# Mutating a minibinder against an NtrC family response regulator

The target was a DNA-binding NtrC family response regulator from Rhodobacterales.

Target sequence: MSNIKSILLVEDDPGVRAMIVDFLSPAAYKVTEVDSVSAALEELETDQSFDAVILDFWLGKEHAVSIVDSIRLHLIGTPVIMISGGNGKMDLEMTKAISDVSGAFVFLQKPFRKADLLDVVASAIG

Starting binder: NEEEEELEEAEEIYELTKEFYIYVDYKLNQALDRIKELEEEKEEGEGDEEEIEEEISKLKKLVRKALKLLFKLQNLMIKYKKKIQ

The predicted pose of the binder on its target:
Amino acid sequence: MSNIKSILLVEDDPGVRAMIVDFLSPAAYKVTEVDSVSAALEELETDQSFDAVILDFWLGKEHAVSIVDSIRLHLIGTPVIMISGGNGKMDLEMTKAISDVSGAFVFLQKPFRKADLLDVVASAIG
Amino acid sequence: NEEEEELEEAEEIYELTKEFYIYVDYKLNQALDRIKELEEEKEEGEGDEEEIEEEISKLKKLVRKALKLLFKLQNLMIKYKKKIQ
């Protein structure tokens, strides 16, 4: 059987989530989609492994830093690709700095191009 | 009204900024603790010294980033506290 790479996508906006899945389609990744902090944490408690996590920094009114910590605890060595377009309350520079300190592999600013997403995912997975 | 919305927004930004200050401080202390552990491992001759030194270097960079970020977060908290009061 082929060794299909598995990605966890954490994004609450259904349009953005669908766009990301569409952008990833040429690479034939297995994408598991969740739309909230709680759903992401539940998924991380399963036996399923992931080769990368794509994580929106802002999930509604919540932020995702607890998910990064959970990934580092439960999925040791799994790269986190942080994405954000900001939320109007905290500027993008600050958001990126917090993402860096959390240990995310890379920060990808919204809006991003399909090629940019594919490049960072490929780089993260190795 | 506009004034009430601006005050509520300032309060939200203040509380959010404070939450991140606490988080970044936590990550800073984690990094400092990890550096201490690695330096003890190196002194005891355990593991690959070159890999240990590289990890210490990465953690020290994170510490510097966290300290700069804490300073920025503190200034932002002060700014928004004045807007609330």
């Amino acid at each position: 059987m082929s060794n299909i790479k598995s990605i966890l996508l954490v994004e609450d906006d259904p349009g953005v989530r669908a766009m990301i899945v569409d952008f990833l389609s040429p690479a034939a990744y297995k994408v598991t989609e969740v739309d909230s902090v709680s759903a992401a944490l539940e998924e991380l408690e399963t036996d399923q492994s992931f080769d990368a996590v794509i994580l929106d920094f802002w999930l509604g009114k919540e932020h995702a830093v607890s998910i990064v910590d959970s990934i580092r605890l439960h999925l040791i060595g799994t790269p986190v690709i942080m994405i954000s377009g900001g939320n109007g309350k905290m500027d993008l520079e600050m958001t990126k700095a917090i993402s860096d300190v959390s240990g995310a592999f890379v920060f990808l600013q919204k809006p991003f191009r399909k090629a940019d997403l594919l490049d960072v995912v490929a780089s993260a997975i190795g | 009204n506009e004034e009430e919305e601006e005050l509520e927004e300032a309060e939200e930004i203040y509380e959010l900024t404070k939450e991140f200050y606490i988080y970044v401080d936590y990550k800073l202390n984690q990094a400092l603790d990890r550096i201490k552990e690695l330096e003890e491992e190196k002194e005891e001759g355990e593991g690959d010294e070159e890999e240990i030194e590289e990890e210490i270097s990465k953690l020290k960079k994170l510490v510097r980033k966290a300290l700069k970020l804490l300073f920025k977060l503190q200034n932002l908290m002060i700014k928004y506290k004045k807007k609330i009061q």

All structures here are predictions, and the binding outcomes were computed from their interfaces rather than measured.

## The surface around target Asp69 and Val101

The first variant was K27L, made on the starting design, which was the initial template (the best design so far). Lys27, on binder helix 1, formed a salt bridge with target Asp69 and lay against Val101 and Ser102, with the target's like-charged Arg72 nearby. Predicted binding was sharply reduced, and the binder could no longer be placed reliably. Leucine keeps a hydrocarbon surface but cannot pair with a carboxylate, so the missing charge was a likely cause.

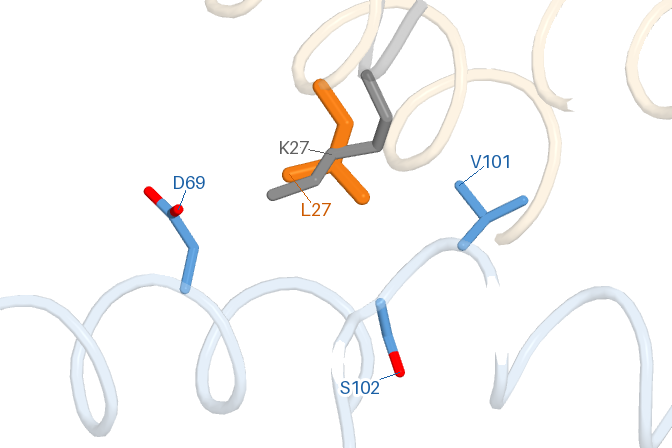
K27L beside target Asp69, Val101 and Ser102, with the old side chain in gray, the new one in orange and target residues in blue. Each close-up shows one of several predicted models, with close polar atoms joined by dashes; the text counts only contacts that most of the models share.

Next came L62A+L73R, both on helix 2. Binder Leu62 only grazed target Val101, while Leu73 rested on target Met94. The pair greatly reduced predicted binding and left no trustworthy model of the complex. An arginine pressed against methionine could be costly, since its charge would have to shed water, but the effect of shortening Leu62 could not be separated out.

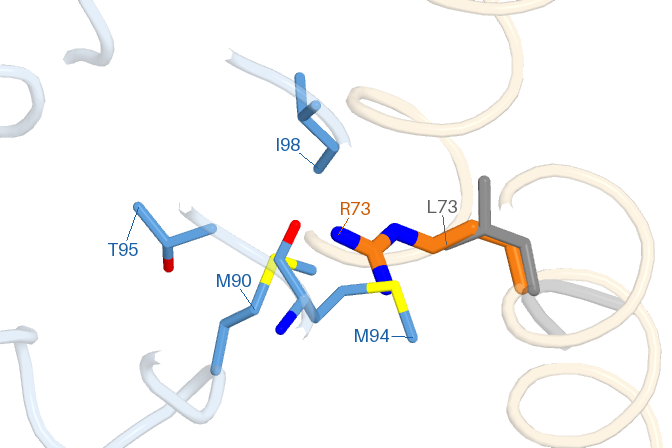
L73R near target Met90, Met94, Thr95 and Ile98, with the variant overlaid on the earlier design's pose.

K27Y+A66V replaced the lysine paired with target Asp69 and enlarged Ala66, a helix 2 residue touching target Val101. Predicted binding was again heavily reduced, with no dependable binding position. Tyrosine cannot make the salt bridge, and valine may have crowded a spot that suited a methyl group. Either or both could have been responsible.

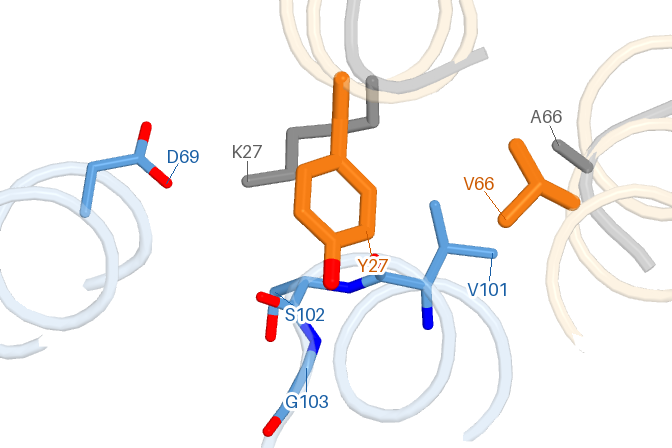
K27Y+A66V overlaid on the earlier design's pose, with target Asp69, Val101, Ser102 and Gly103.

## Binder positions away from the contact surface

F71K changed a helix 2 phenylalanine that had no consistent contact with the target. Predicted binding improved, and this variant became the template. Lys71 made no lasting contact either, so the interface offered no direct explanation. Trading a hydrophobic ring for a helix-friendly, charged side chain may have helped the binder's own fold or its overall electrostatics.

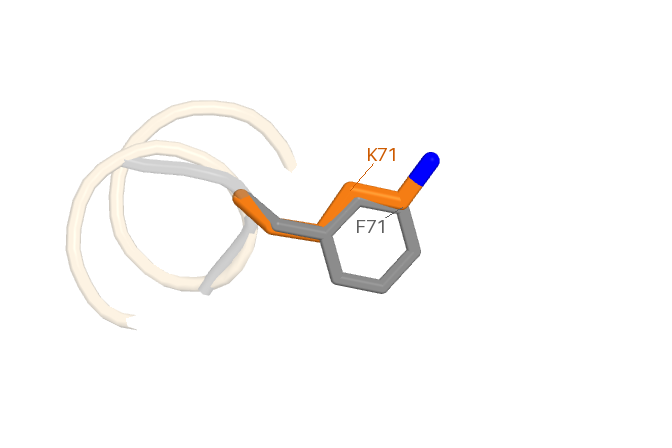
F71K, with no target residue close enough to draw.

E2K reversed a charge near the start of helix 1, where Glu2 did not engage the target. It left predicted binding essentially unchanged and was not kept. Lys2 also stayed clear of the target, and the result suggested that positive charge was not helpful just anywhere on the binder.

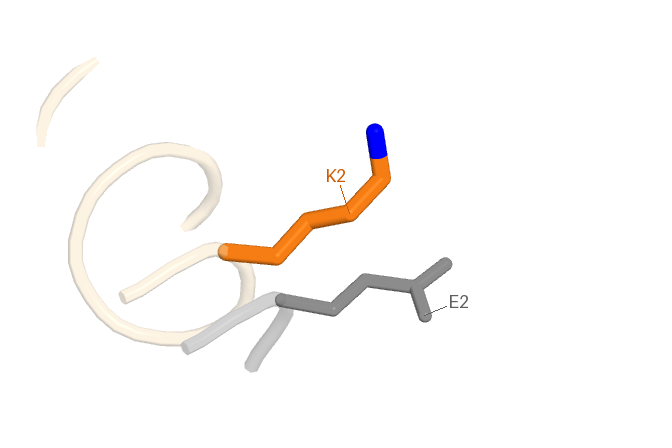
E2K, with no target residue near enough to be shown.

## Helix 1 from target Asp69 to Trp58

In Y23K+V24I, two neighbors changed together. Binder Tyr23 lay across target Val65, Asp69 and Ser102 and hydrogen-bonded to Asp69, while Val24 just brushed target Val101. Predicted binding was reduced, so the F71K template stayed. Lys23 touched only Val65 and formed no salt bridge with Asp69. Binder Ile24 and Leu62 now leaned on Val101, while Ala66 lost it. The ring's broad surface and hydroxyl were probably worth more than those gains, although the mutations were not tested separately.

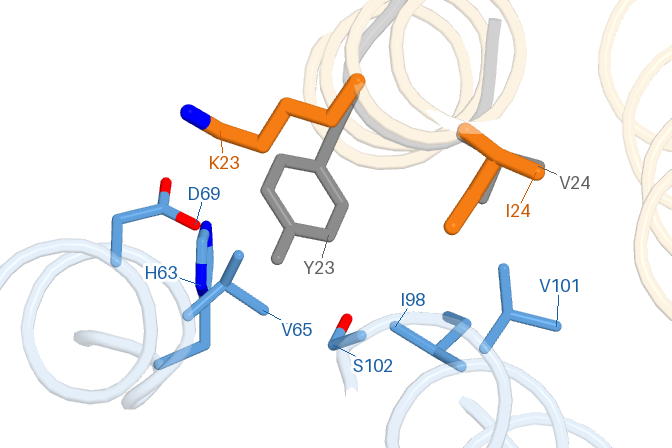
Y23K+V24I among target His63, Val65, Asp69, Ile98, Val101 and Ser102.

K27V put a short, branched side chain in place of the lysine that reached target Asp69, Val101 and Ser102. The result was a large reduction in predicted binding. The binder shifted, bringing Val27 against target Phe105. Binder Leu16 picked up target Met90, but Tyr23 lost its hydrogen bond to Asp69 and Ala66 left Val101. The lysine therefore seemed to help hold the neighboring contacts in register.

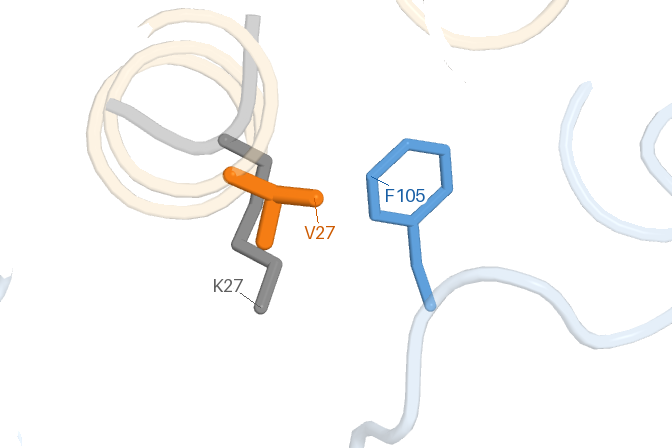
K27V near target Phe105, with the old binder overlaid on the new pose.

T17S+K27V combined the same lysine replacement with a trim of binder Thr17, which barely reached target Met90. Predicted binding was reduced, though less severely than with K27V alone. Ser17 still skimmed Met90, and Val27 touched only target Val101. The salt bridge was gone, and binder Tyr23 lost Asp69 altogether, which probably accounted for the decline. Binder Glu12 gained packing against target Lys89, and Leu62 took over from Ala66 at Val101, but these changes did not clearly explain the milder loss.

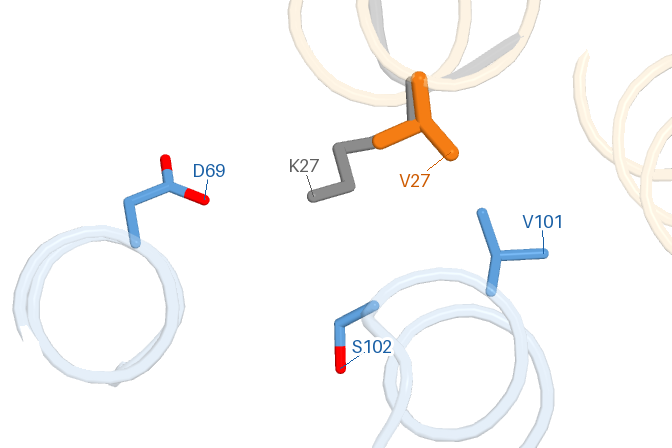
K27V with target Asp69, Val101 and Ser102.

F20I altered a residue in the middle of the interface, where binder Phe20 nestled among target Phe57, Trp58, His63, Val65, Met90 and Ile98. Predicted binding was strongly reduced. Ile20 retained Trp58, His63, Met90 and Ile98 but fell short of Phe57 and Val65. Elsewhere, the salt bridge from binder Glu12 to target Lys89 broke, Glu19 stopped packing against target His63, and binder Lys65 replaced Ala66 at target Val101. Being hydrophobic was apparently not enough, as this pocket seemed to need the reach and flat face of a ring.

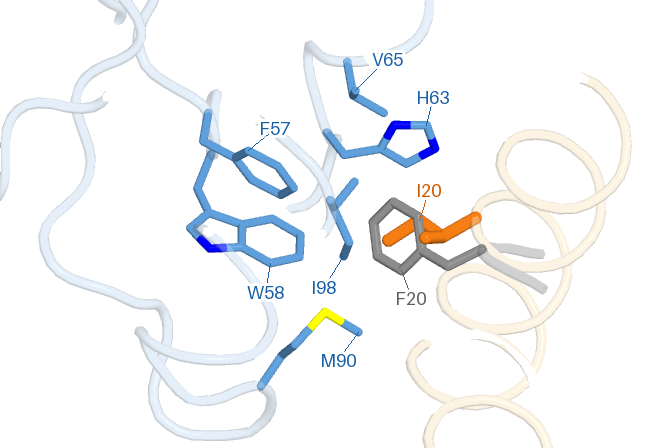
F20I among target Phe57, Trp58, His63, Val65, Met90 and Ile98.

Y23V removed the ring that covered target Val65, Asp69 and Ser102, along with its hydrogen bond to Asp69. This reduced predicted binding. Val23 made only glancing contact with Val65 and Ser102, and a new contact between binder Leu16 and target Met90 did not compensate. Together with the Lys23 variant, this suggested that the position needed both bulk and a well-placed hydrogen bond donor.

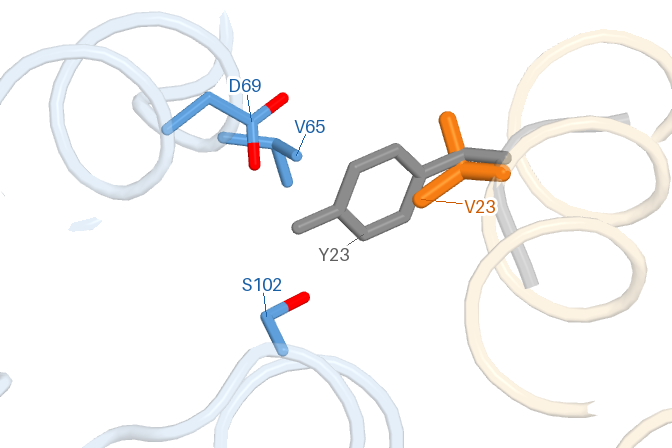
Y23V beside target Val65, Asp69 and Ser102.

L16N+K27L made binder Leu16, which sat on target Trp58, polar, and again removed the lysine paired with target Asp69. Predicted binding was reduced by a wide margin. Asn16 still met Trp58, Leu27 kept target Val101 and Ser102, and binder Gln30 gained a hydrogen bond to target Arg72. However, the salt bridge, Tyr23's hydrogen bond and Ala66's contact with Val101 all disappeared. Since K27L alone had been very damaging on the starting design, this variant said little about asparagine at position 16.

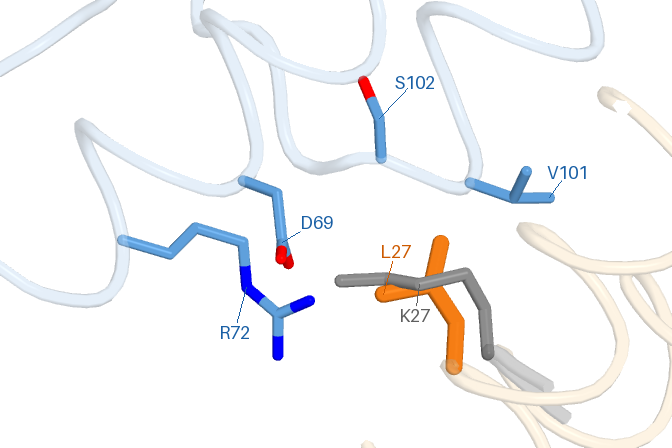
K27L with target Asp69, Arg72, Val101 and Ser102.

## The target loops and the Asp69 side

I13Y enlarged binder Ile13, which lay against Lys89 in a target loop. Predicted binding was reduced relative to the template. Tyr13 kept that contact without adding a partner, while binder Leu69 on helix 2 lost target Met94. The larger ring may have nudged the binder enough to loosen the other helix, though the local contacts showed no clear fault.

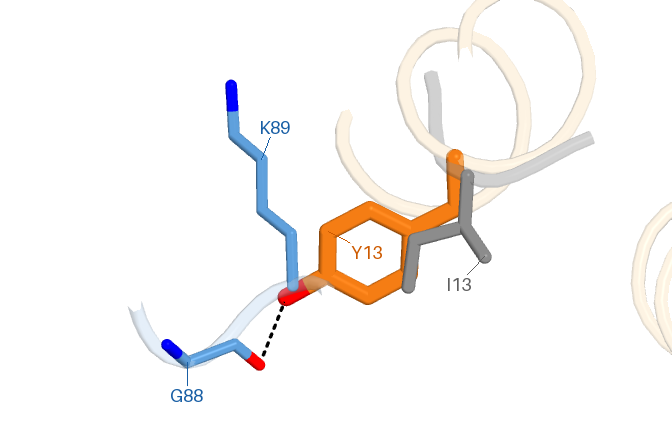
I13Y next to target Gly88 and Lys89.

K27M offered a close match in shape to the lysine that met target Asp69, Val101 and Ser102, but without its charge. A steep reduction in predicted binding followed. The binder moved, and Met27 lay against target Arg72, Val101 and Ser102 with no salt bridge. Because a long, flexible chain preserved the packing and still fared poorly, this was the clearest sign that the charged tip mattered.

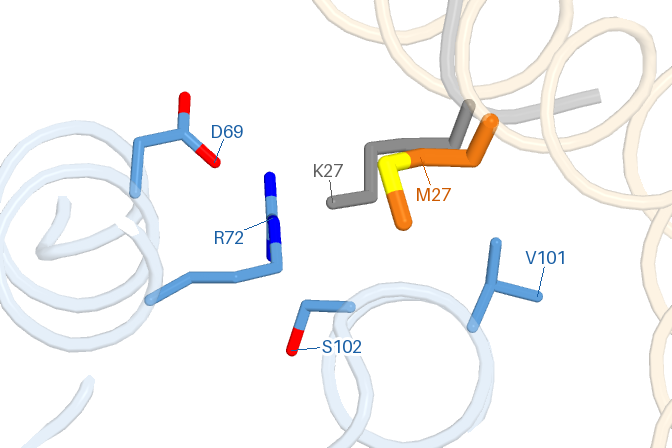
K27M among target Asp69, Arg72, Val101 and Ser102.

F20Q introduced an amide where the binder's phenyl ring had filled the pocket of target Phe57, Trp58, His63, Val65, Met90 and Ile98. Predicted binding was drastically reduced, and no convincing complex emerged. Glutamine would leave polar atoms in a largely nonpolar site and, like isoleucine, probably could not fill it as the ring did.

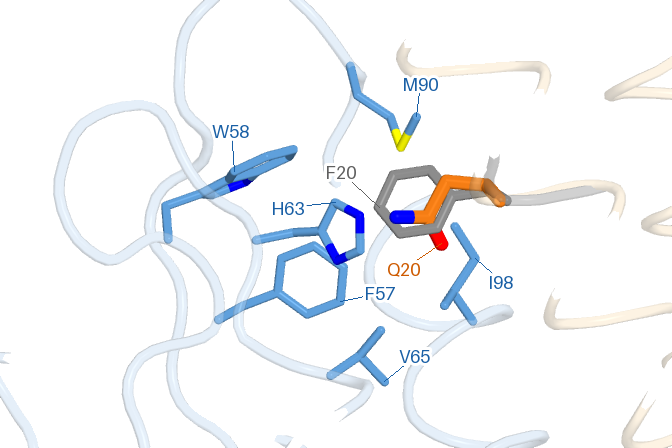
F20Q with target Phe57, Trp58, His63, Val65, Met90 and Ile98.

One position earlier, E19V replaced a glutamate that both touched and hydrogen-bonded to target His63. Predicted binding was about unchanged, and the template was retained. Val19 scarcely reached His63 and could not make the hydrogen bond. That bond evidently contributed little, perhaps because water could satisfy the same groups almost as well.

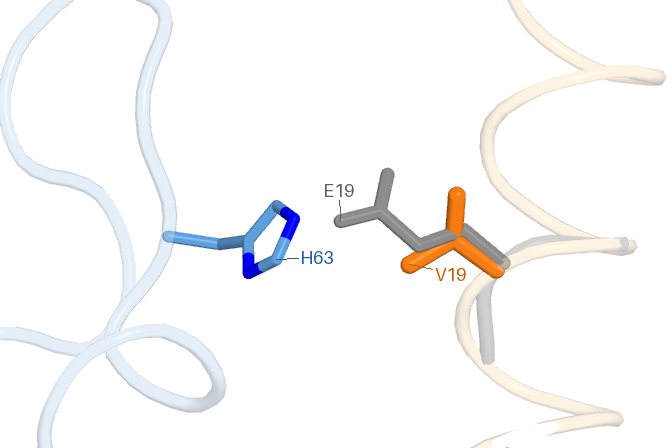
E19V beside target His63.

## Where both binder helices meet the target helices

T17M+K72Y changed a residue on each helix. Binder Thr17 lightly touched target Met90, and Lys72 formed a salt bridge with target Glu93. Together the mutations reduced predicted binding. Met17 reached Met90 and Met94, but Tyr72 found no stable partner. Binder Leu69 and Leu73 lost Met94 while Leu76 gained it, and Ala66 came off target Val101. The lost charge pair could have been the cause, but so could Met17 displacing helix 2 from Met94.

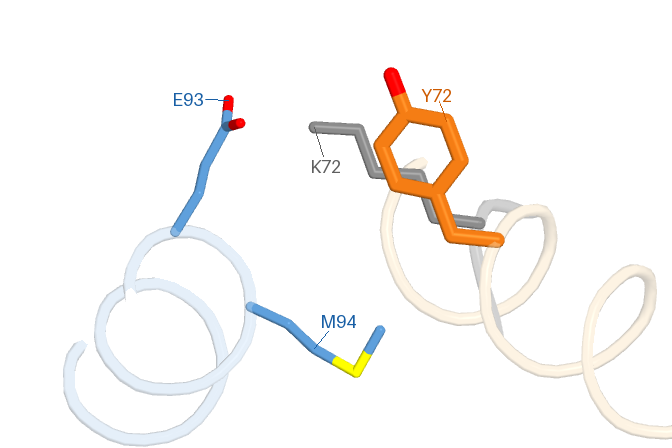
K72Y near target Glu93 and Met94.

K27Q+L73F exchanged the lysine paired with target Asp69 for a neutral amide and enlarged the leucine on target Met94. Predicted binding came out reduced. Gln27 touched only target Val101, whereas Phe73 covered Met94 and Ile98, and binder Leu76 also reached Met94. The loss was milder than in most Lys27 variants. Better hydrophobic packing might have offset part of it, or glutamine might simply have been a gentler substitute.

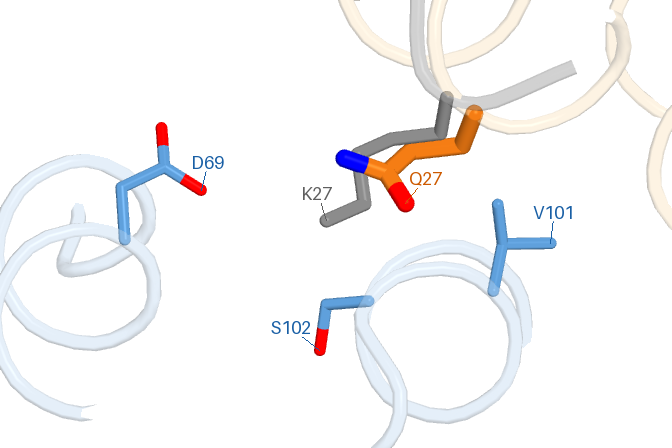
K27Q with target Asp69, Val101 and Ser102.

Y26R+L32K changed two helix 1 residues, neither of which had a persistent target contact. Predicted binding was improved, and the variant replaced the template. Arg26 formed a salt bridge with target Asp69 alongside the one from Lys27, while Lys32 stayed out of contact. Binder Glu19 no longer packed against target His63, and Lys27 let go of target Ser102. The added charge pair was the most visible explanation, but Lys32 could also have helped indirectly, as Lys71 apparently had.

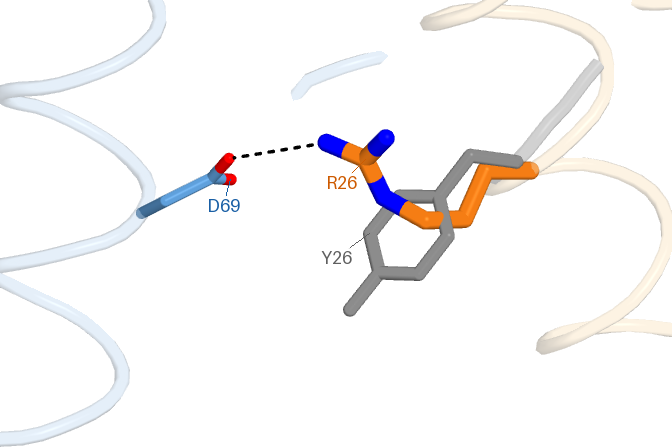
Y26R beside target Asp69.

## The resulting design and what the target favors

The best design overall carried Y26R+L32K+F71K. Its predicted binding was greatly improved over the starting design, and its interface was modelled with confidence.

Final binder: NEEEEELEEAEEIYELTKEFYIYVDRKLNQAKDRIKELEEEKEEGEGDEEEIEEEISKLKKLVRKALKLLKKLQNLMIKYKKKIQ

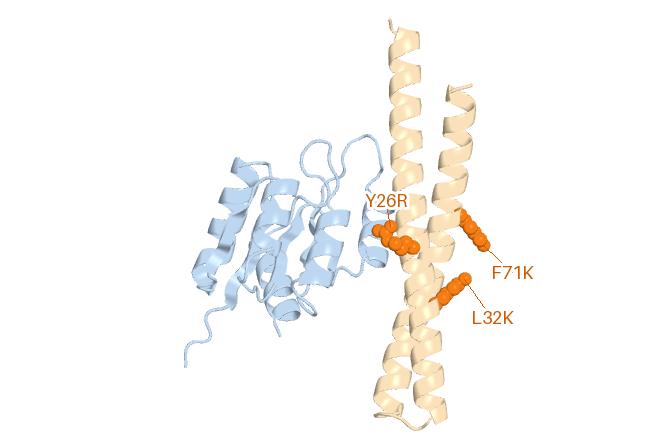
The whole final complex, with the target in pale blue, the binder in pale orange and the side chains that differ from the start as orange spheres.

Above all, the predictions favored an aromatic anchor and positive charge at target Asp69. Binder Phe20 filled the pocket of target Phe57, Trp58, His63, Val65, Met90 and Ile98, and neither a smaller aliphatic residue nor a polar one could replace it. Asp69 was best met by binder Lys27, with a hydrogen bond from Tyr23 and a further salt bridge from Arg26. Every variant that neutralized position 27 or removed the Tyr23 ring had reduced predicted binding.

Around these, the favored design kept nonpolar binder residues on the target's helical surface: Val24 and Ala66 on Val101, Leu69 on Ala97 and Ile98, and Leu73 on Met94. Binder Leu16 covered target Trp58 and Ile13 lay on target Lys89, with salt bridges from Glu12 to Lys89 and from Lys72 to target Glu93. Evidence for these supporting positions was weaker, since most were mutated only in pairs or not at all. Binder Glu19 and Glu2 each tolerated a substitution.

The predictions argued against trading the Asp69 interactions for hydrophobic contact, shrinking either aromatic residue or putting tyrosine at position 13, and less firmly against a charge facing target Met94. Both improvements included replacing a noncontacting hydrophobic residue with lysine, although only F71K showed that benefit in isolation.